Target, the PhaE subunit of a bacterial poly(3-hydroxyalkanoate) polymerase: MNEERPEEQQGEQHTTEEQKRRGVEKIWDATLGTWHSATFRAAKYSKLVQKKIDLNAVHKKITAAHTDLGKKIDEFYHSGTSDIMNHEEVRQMLASLSELRQQAAALEEEIATIRSQEMPTDEPHEESPPEGTA

Starting minibinder: SNILKDMIRELEDFVESFEDFLNNVSPDELSEKKVRRGRSIIRETKSLIKIFKKRLKAMEAASN

Backbone model:
Amino acid sequence: MNEERPEEQQGEQHTTEEQKRRGVEKIWDATLGTWHSATFRAAKYSKLVQKKIDLNAVHKKITAAHTDLGKKIDEFYHSGTSDIMNHEEVRQMLASLSELRQQAAALEEEIATIRSQEMPTDEPHEESPPEGTA
Amino acid sequence: SNILKDMIRELEDFVESFEDFLNNVSPDELSEKKVRRGRSIIRETKSLIKIFKKRLKAMEAASN
């Protein structure tokens, strides 16, 4: 049995119970608001991160394709090949690069669109400084 | 600063706080329906945190 000051606890139980219920509902409402806000921002940012990951993967493929192209052109040059730019292999490499560049451009457009949604009030025209970390 | 890291920490703080809230409320103070929804929200948020941590690791590896 608790031997706390029962008369004070009993006398304030009605008010305390009302304050408790109001407090619980207030916390619940604020928590839902916080959750909605946090998950909304997180979900939009998750799309950005995924698109940036995809863009980086495309850029790596472009870099590798540039390396392969340069290597192939150098091989043709040393073998005495003329009209290197019209060789089937070179033209196929250039076509693949063009396709990869289109993919990169599409991803950059998607990133810009998502970024615009992410800052409805503050705005995209105020670029944040780079973080300074790579 | 790293925006993704900040979002993960915000979600982790939310889960910890909300889990504690749900564990300490009585059934008379918050309806069973709301408690059930709260537990579901915590599960969903924990799943989101895991996804974001994986994406953070992937983004940091791609940057290096």
């Amino acid at each position: 049995m608790n031997e706390e000051r029962p008369e004070e606890q009993q006398g304030e139980q009605h008010t305390t119970e009302e304050q408790k219920r109001r407090g619980v509902e207030k916390i619940w409402d604020a928590t839902l608001g916080t959750w909605h806000s946090a998950t909304f921002r997180a979900a939009k940012y998750s799309k950005l991160v995924q698109k940036k990951i995809d863009l980086n993967a495309v850029h790596k493929k472009i870099t590798a394709a540039h390396t392969d192209l340069g290597k192939k052109i150098d091989e043709f040059y040393h073998s005495g090949t003329s009209d290197i730019m019209n060789h089937e292999e070179v033209r196929q490499m250039l076509a693949s690069l063009s396709e990869l560049r289109q993919q990169a451009a599409a991803l950059e457009e998607e990133i810009a669109t998502i970024r615009s949604q992410e800052m409805p009030t503050d705005e995209p025209h105020e670029e944040s400084p780079p973080e300074g970390t790579a | 600063s790293n925006i993704l890291k900040d979002m993960i920490r915000e979600l982790e703080d939310f889960v910890e706080s909300f889990e504690d809230f749900l564990n300490n409320v009585s059934p008379d103070e918050l309806s069973e329906k709301k408690v059930r929804r709260g537990r579901s929200i915590i599960r969903e948020t924990k799943s989101l945190i895991k996804i974001f941590k994986k994406r953070l690791k992937a983004m940091e590896a791609a940057s290096n």

The site is a helical stretch of the target, roughly Lys20 to Val49, with exposed aromatic side chains at Trp28, Trp35 and Tyr45. The 64-residue binder lays two helices and their connecting loop against it. All structures and binding outcomes here come from computation, not from experiment. Each variant adds binder substitutions to the current lead, initially the starting design, and is compared with it.

What happens with Leu30Ala in the loop and Lys34Arg in the second helix? The variant is predicted to bind far more weakly, and its placement becomes uncertain. Both original residues touch target Trp28, and Leu30 also covers target Val24. Alanine may be too small to fill that hydrophobic space.

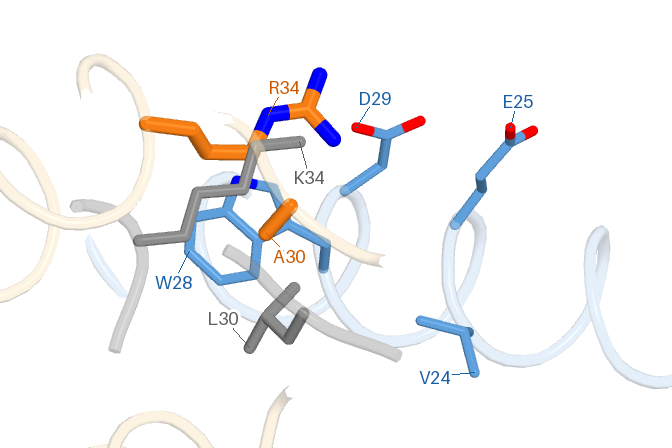
Leu30Ala and Lys34Arg near target Val24, Glu25 and Trp28, with old side chains gray, new ones orange and target residues blue. Only one of the repeated predictions is pictured each time, with dashes for its possible hydrogen bonds; the text follows the consensus of the predictions, so the two can differ.

How do Met7Phe and Phe18Asn, both in the first helix, affect binding? They are expected to reduce affinity. Phe7 adds target Ala38 to methionine's contacts, but Asn18 trades packing against target Trp28 and Thr31 for a hydrogen bond to Thr31. Losing that aromatic cover plausibly outweighs the gains.

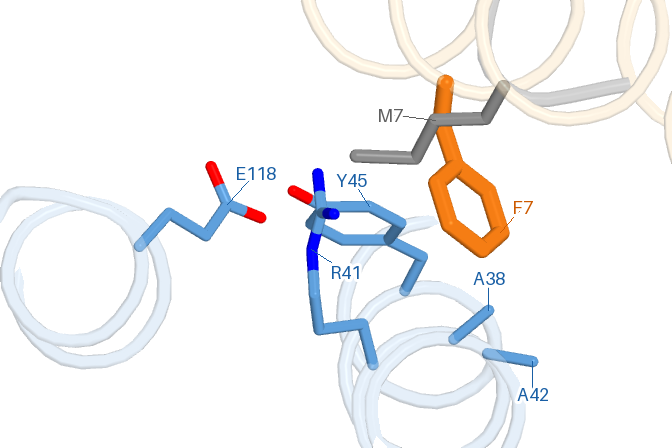
Met7Phe beside target Ala38, Arg41, Ala42 and Tyr45.

What about Glu29Asp and Leu30Lys in the loop? This pair is predicted to diminish binding sharply, leaving no reliable bound structure. Both original residues rest on target Val24. Aspartate has less reach than glutamate, and lysine brings charge to a hydrophobic patch, so either could be responsible.

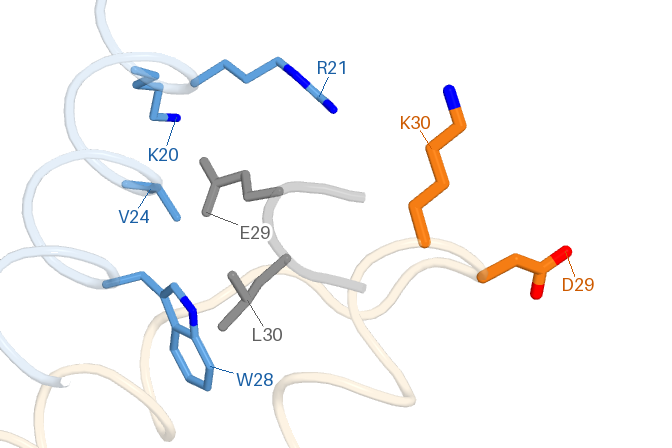
Glu29Asp and Leu30Lys, overlaid on the earlier pose, near target Lys20, Val24 and Trp28.

Suppose Ile3Met is combined with Thr45Tyr? Much weaker binding is predicted, with no dependable pose. Binder Ile3 lies against target Tyr45, while binder Thr45, in the second helix, hydrogen-bonds to target Trp35. A bulky ring replacing threonine could break that bond and crowd the interface.

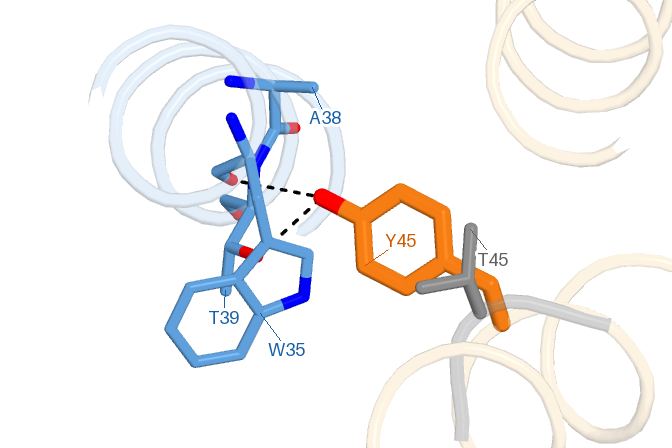
Thr45Tyr near target Trp35, Ala38 and Thr39.

What follows from Ile3Arg and Glu44Pro? They are expected to reduce affinity greatly, and the binder cannot be placed with confidence. Arginine replaces a nonpolar contact with target Tyr45. Glu44 only grazes target Trp35, but proline lacks a backbone amide hydrogen and may disrupt the second helix.

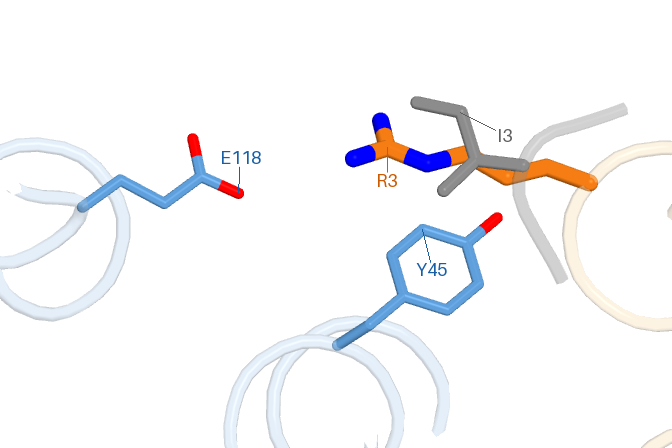
Ile3Arg near target Tyr45 and Glu118.

Do Leu4Met and Phe14Leu change anything? Predicted binding stays about the same, so the starting design remains the lead. Met4 keeps target Tyr45 and Val49 and adds Ser46. Leu14 still touches target Trp35 while exchanging Thr31 for Thr34. Both substitutions preserve hydrophobic packing, which may explain the tolerance.

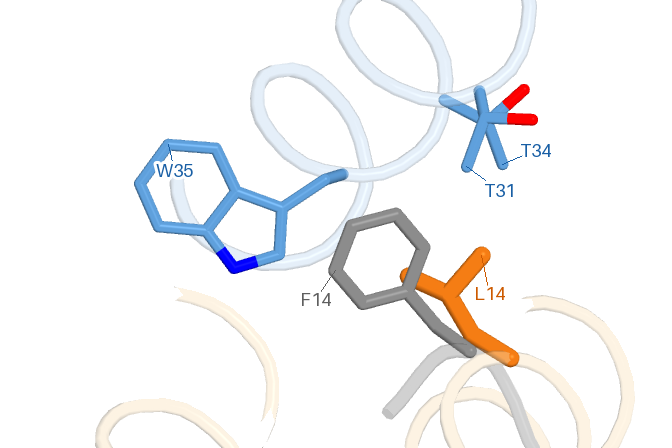
Phe14Leu beside target Thr31, Thr34 and Trp35.

How does the second helix respond to Glu44Leu, Leu48Lys and Ala58Ile? Affinity is expected to change little, and none is kept. Leu44 and Ile58 turn glancing contacts with target Trp35 and Ile53, respectively, into packing. Lys48 brushes target Thr39 instead of Ala42. Extra contact at these marginal positions brings no evident net gain.

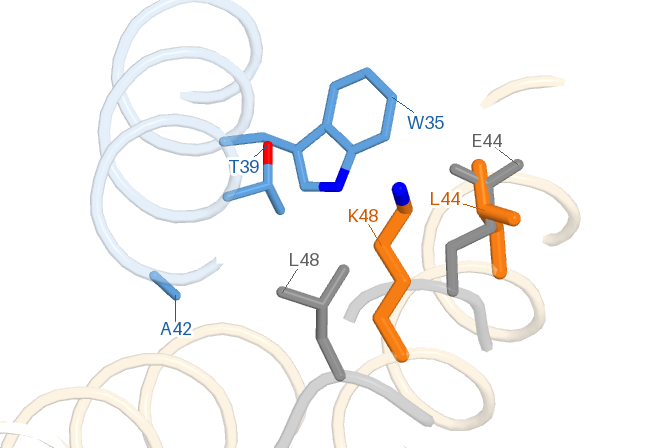
Glu44Leu and Leu48Lys near target Trp35, Thr39 and Ala42.

What is the effect of Leu4Tyr, Leu11Phe and Lys57Ala? The variant is predicted to bind more tightly and becomes the current lead. Where Leu11 meets only target Ala38, Phe11 also covers Thr39 and Ala42, small residues that leave room for a ring. Tyr4 keeps target Val49 but loses Tyr45, and position 57 has no lasting contact either way. Binder Phe52 and Met59 lose target Ser46 and Val49, respectively. Phe11 is a plausible source of the gain, though it is not tested alone.

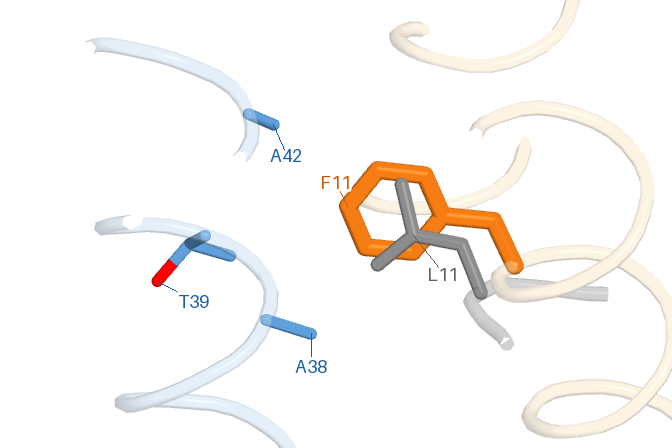
Leu11Phe against target Ala38, Thr39 and Ala42.

And if this lead receives Ile3Met and Met7Tyr? The pair is predicted to boost binding, and both are carried forward. Tyr7 retains target Ala42 and Tyr45, packs along Arg41 and hydrogen-bonds to its backbone, making use of both ring and hydroxyl. Met3 stays on target Tyr45, which binder Tyr4 now also reaches. Since Ile3Met is tolerated here, Thr45Tyr looks the likelier cause of their earlier joint loss.

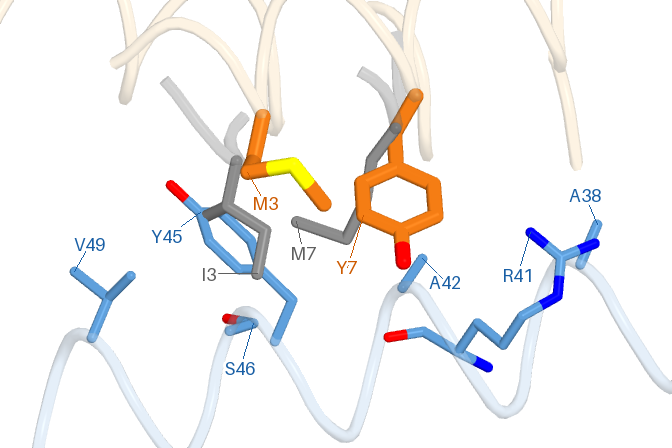
Ile3Met and Met7Tyr near target Arg41, Ala42 and Tyr45.

Where do Glu19Arg in the first helix and Ser26Thr in the loop leave the design? It is predicted to bind about as tightly as before, and the lead stands. Neither position steadily touches the target, before or after, which probably explains why even a charge reversal matters little.

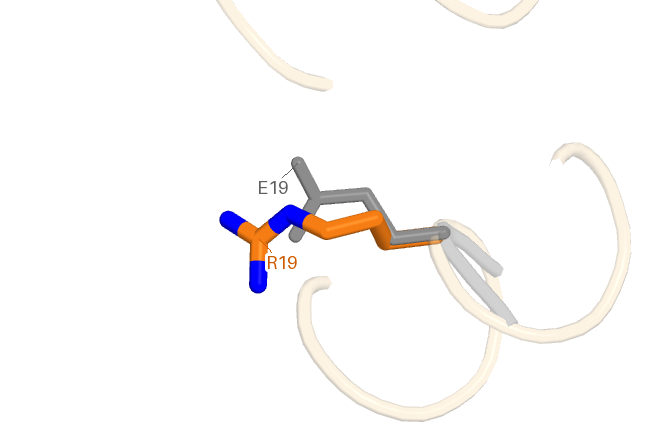
Glu19Arg, with no target residue close enough to be drawn.

What comes of Glu29Tyr and Ile41Trp? They are expected to reduce affinity substantially. Tyr29 touches more of the target and hydrogen-bonds to its Glu17, while Trp41 spreads from target Trp35 to Trp28 and Leu32. However, two salt bridges disappear: binder Glu29 to target Lys20, and binder Lys34 to target Glu25. The added bulk may disturb the fit more than it helps.

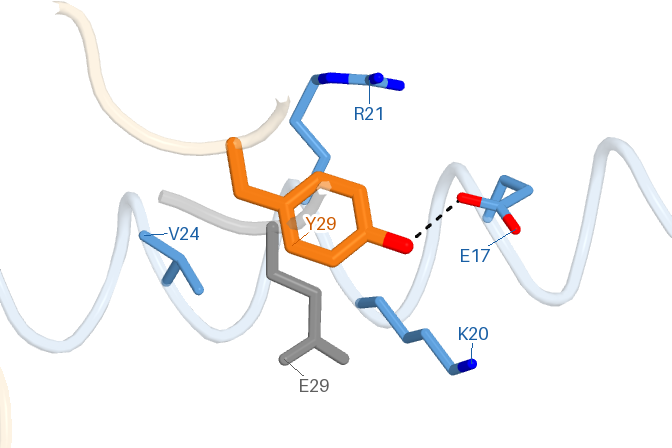
Glu29Tyr among target Glu17, Lys20, Arg21 and Val24.

How do Tyr4His and Leu30Asp fare? The variant is predicted to bind more weakly. His4 keeps target Tyr45 and adds Val49, but Asp30 gives up target Val24 and Trp28 and merely skims Arg21. Binder Val25 and Glu29 also leave Val24, and the Lys34 salt bridge goes, suggesting that Leu30 anchors the loop.

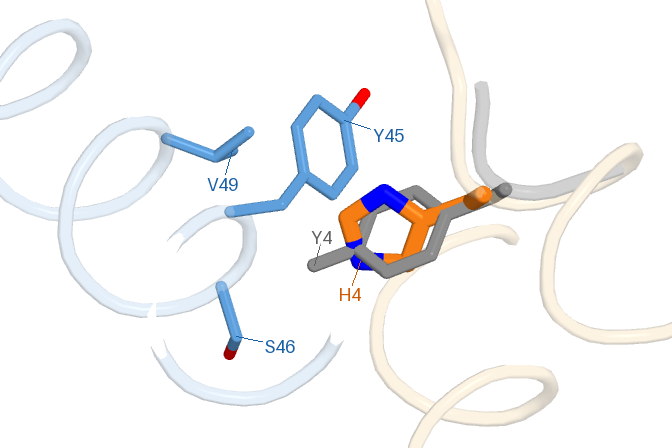
Tyr4His near target Tyr45, Ser46 and Val49.

What do Glu29Pro and Lys34Pro do? They are predicted to diminish binding severely, and no trustworthy pose emerges. Proline can make neither of the original salt bridges, to target Lys20 and Glu25. It may also distort the loop or the second helix near target Val24 and Trp28.

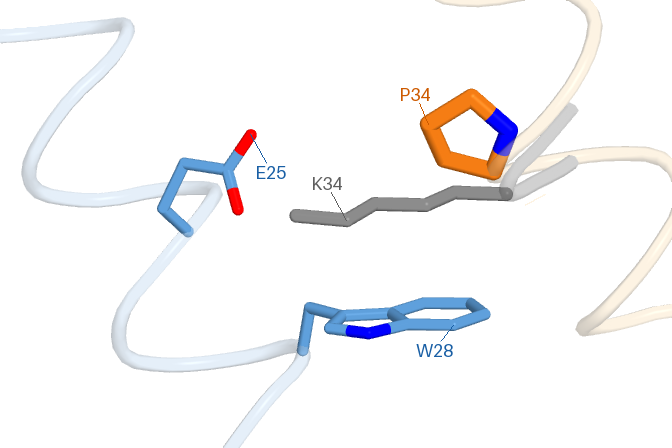
Lys34Pro, overlaid on the earlier pose, near target Glu25 and Trp28.

How does a variant with Tyr7Met, Lys34Phe and Leu48Tyr compare? It is predicted to bind much more weakly. Met7 loses the packing and hydrogen bond at target Arg41. Phe34 keeps target Trp28 and reaches Pro129, but cannot pair with Glu25. Tyr48 settles against target Thr39, apparently too little to repay those losses.

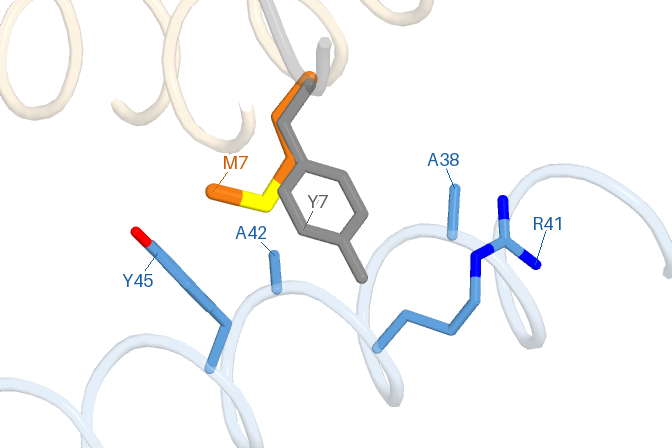
Tyr7Met beside target Ala38, Arg41, Ala42 and Tyr45.

What results from Leu22Ile in the first helix and Phe52Tyr in the second? Expected affinity is essentially unchanged, and the pair is not adopted. Both substitutions are conservative: position 22 still only grazes target Trp28, and the ring at 52 still rests on target Ala42. Binder Val25 loses target Val24 without obvious net cost.

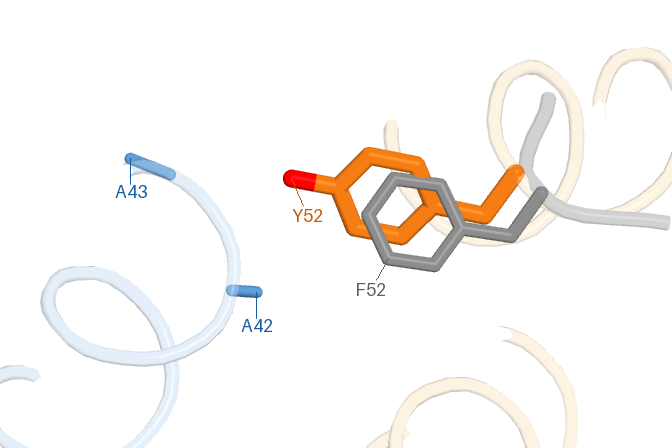
Phe52Tyr next to target Ala42 and Ala43.

What if Phe18Gln accompanies Arg37Ile? These substitutions are predicted to diminish binding. Ile37, in the second helix, touches target Trp28 as arginine does, though it cannot offer the ring a positive charge. Gln18 hydrogen-bonds to target Thr31 but loses Trp28, echoing Asn18 and again suggesting that a polar bond poorly replaces this aromatic packing.

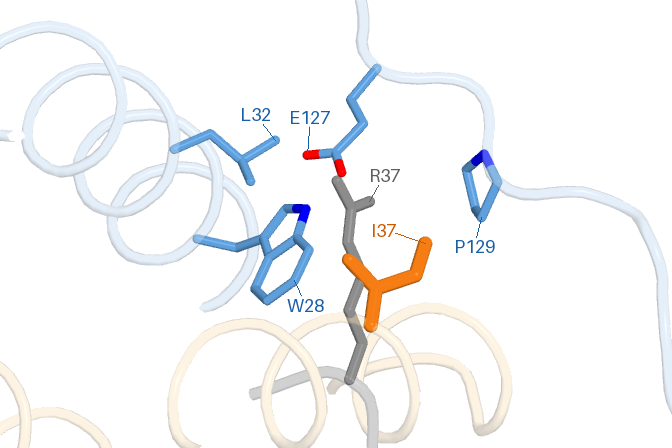
Arg37Ile near target Trp28 and Leu32.

What does Phe52Tyr do alongside Arg55Lys? The pair is expected to enhance affinity, and the variant becomes the lead. Tyr52 stays on target Ala42, while Lys55 loses arginine's hydrogen bond to target Ser46 and makes only faint contact there. The earlier neutral result with Phe52Tyr hints at a role for Lys55, but neither is tested alone, and these contacts do not explain the gain.

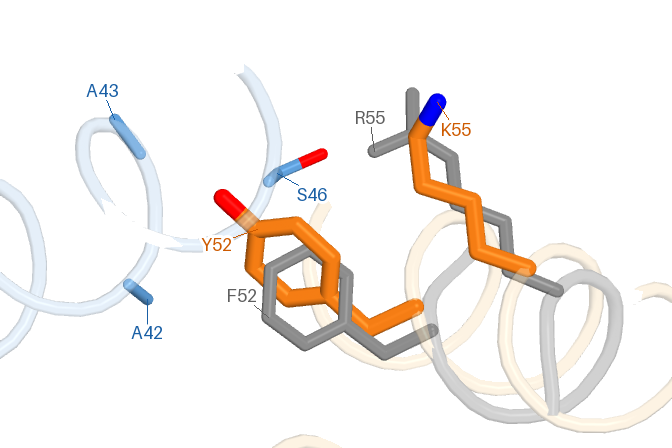
Phe52Tyr and Arg55Lys near target Ala42, Ala43 and Ser46.

That variant is the best overall, with a confidently modelled interface, and is predicted to bind far more tightly than the starting design. It carries Ile3Met, Leu4Tyr, Met7Tyr, Leu11Phe, Phe52Tyr, Arg55Lys and Lys57Ala.

Its sequence is: SNMYKDYIREFEDFVESFEDFLNNVSPDELSEKKVRRGRSIIRETKSLIKIYKKKLAAMEAASN

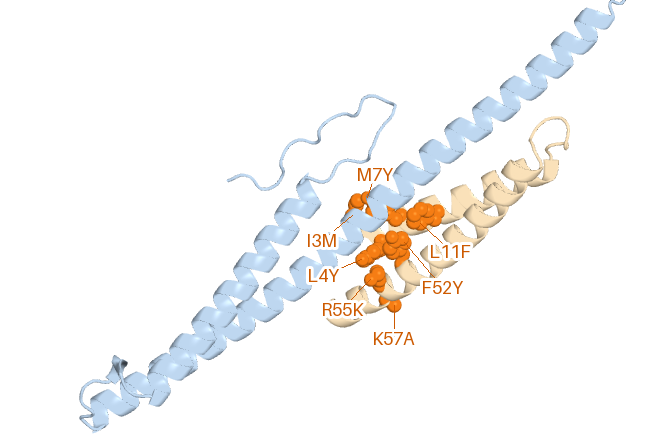
The final complex, with the target pale blue, the binder pale orange and side chains that differ from the start as orange spheres.

Against this target, the predictions favor broad hydrophobic and aromatic cover from the binder's first helix. Met3 and Tyr4 meet target Tyr45, with Tyr4 also hydrogen-bonding to Ser46 in the final model, while Tyr7 and Phe11 cover target Ala38, Thr39, Arg41 and Ala42. Position 14 appears to accept phenylalanine or leucine against target Trp35. Around target Val24 and Trp28, the favored designs keep binder Phe18, Phe21, Leu30 and Arg37.

They also keep a few polar partners: binder Glu10 for target Arg41, binder Lys34 for target Glu25, and the small binder Thr45 for target Trp35. Glu29 stays in the loop, and Tyr52 with Lys55 is the preferred pair farther along the second helix.

Since substitutions always come in groups, individual effects remain inferences. Still, the predictions argue against polar side chains at binder position 18, small or charged ones at 30, replacing Lys34, bulky rings at 29, 41 or 45, and prolines in the loop or second helix. Added contacts seem most useful when they leave the existing packing and salt bridges intact.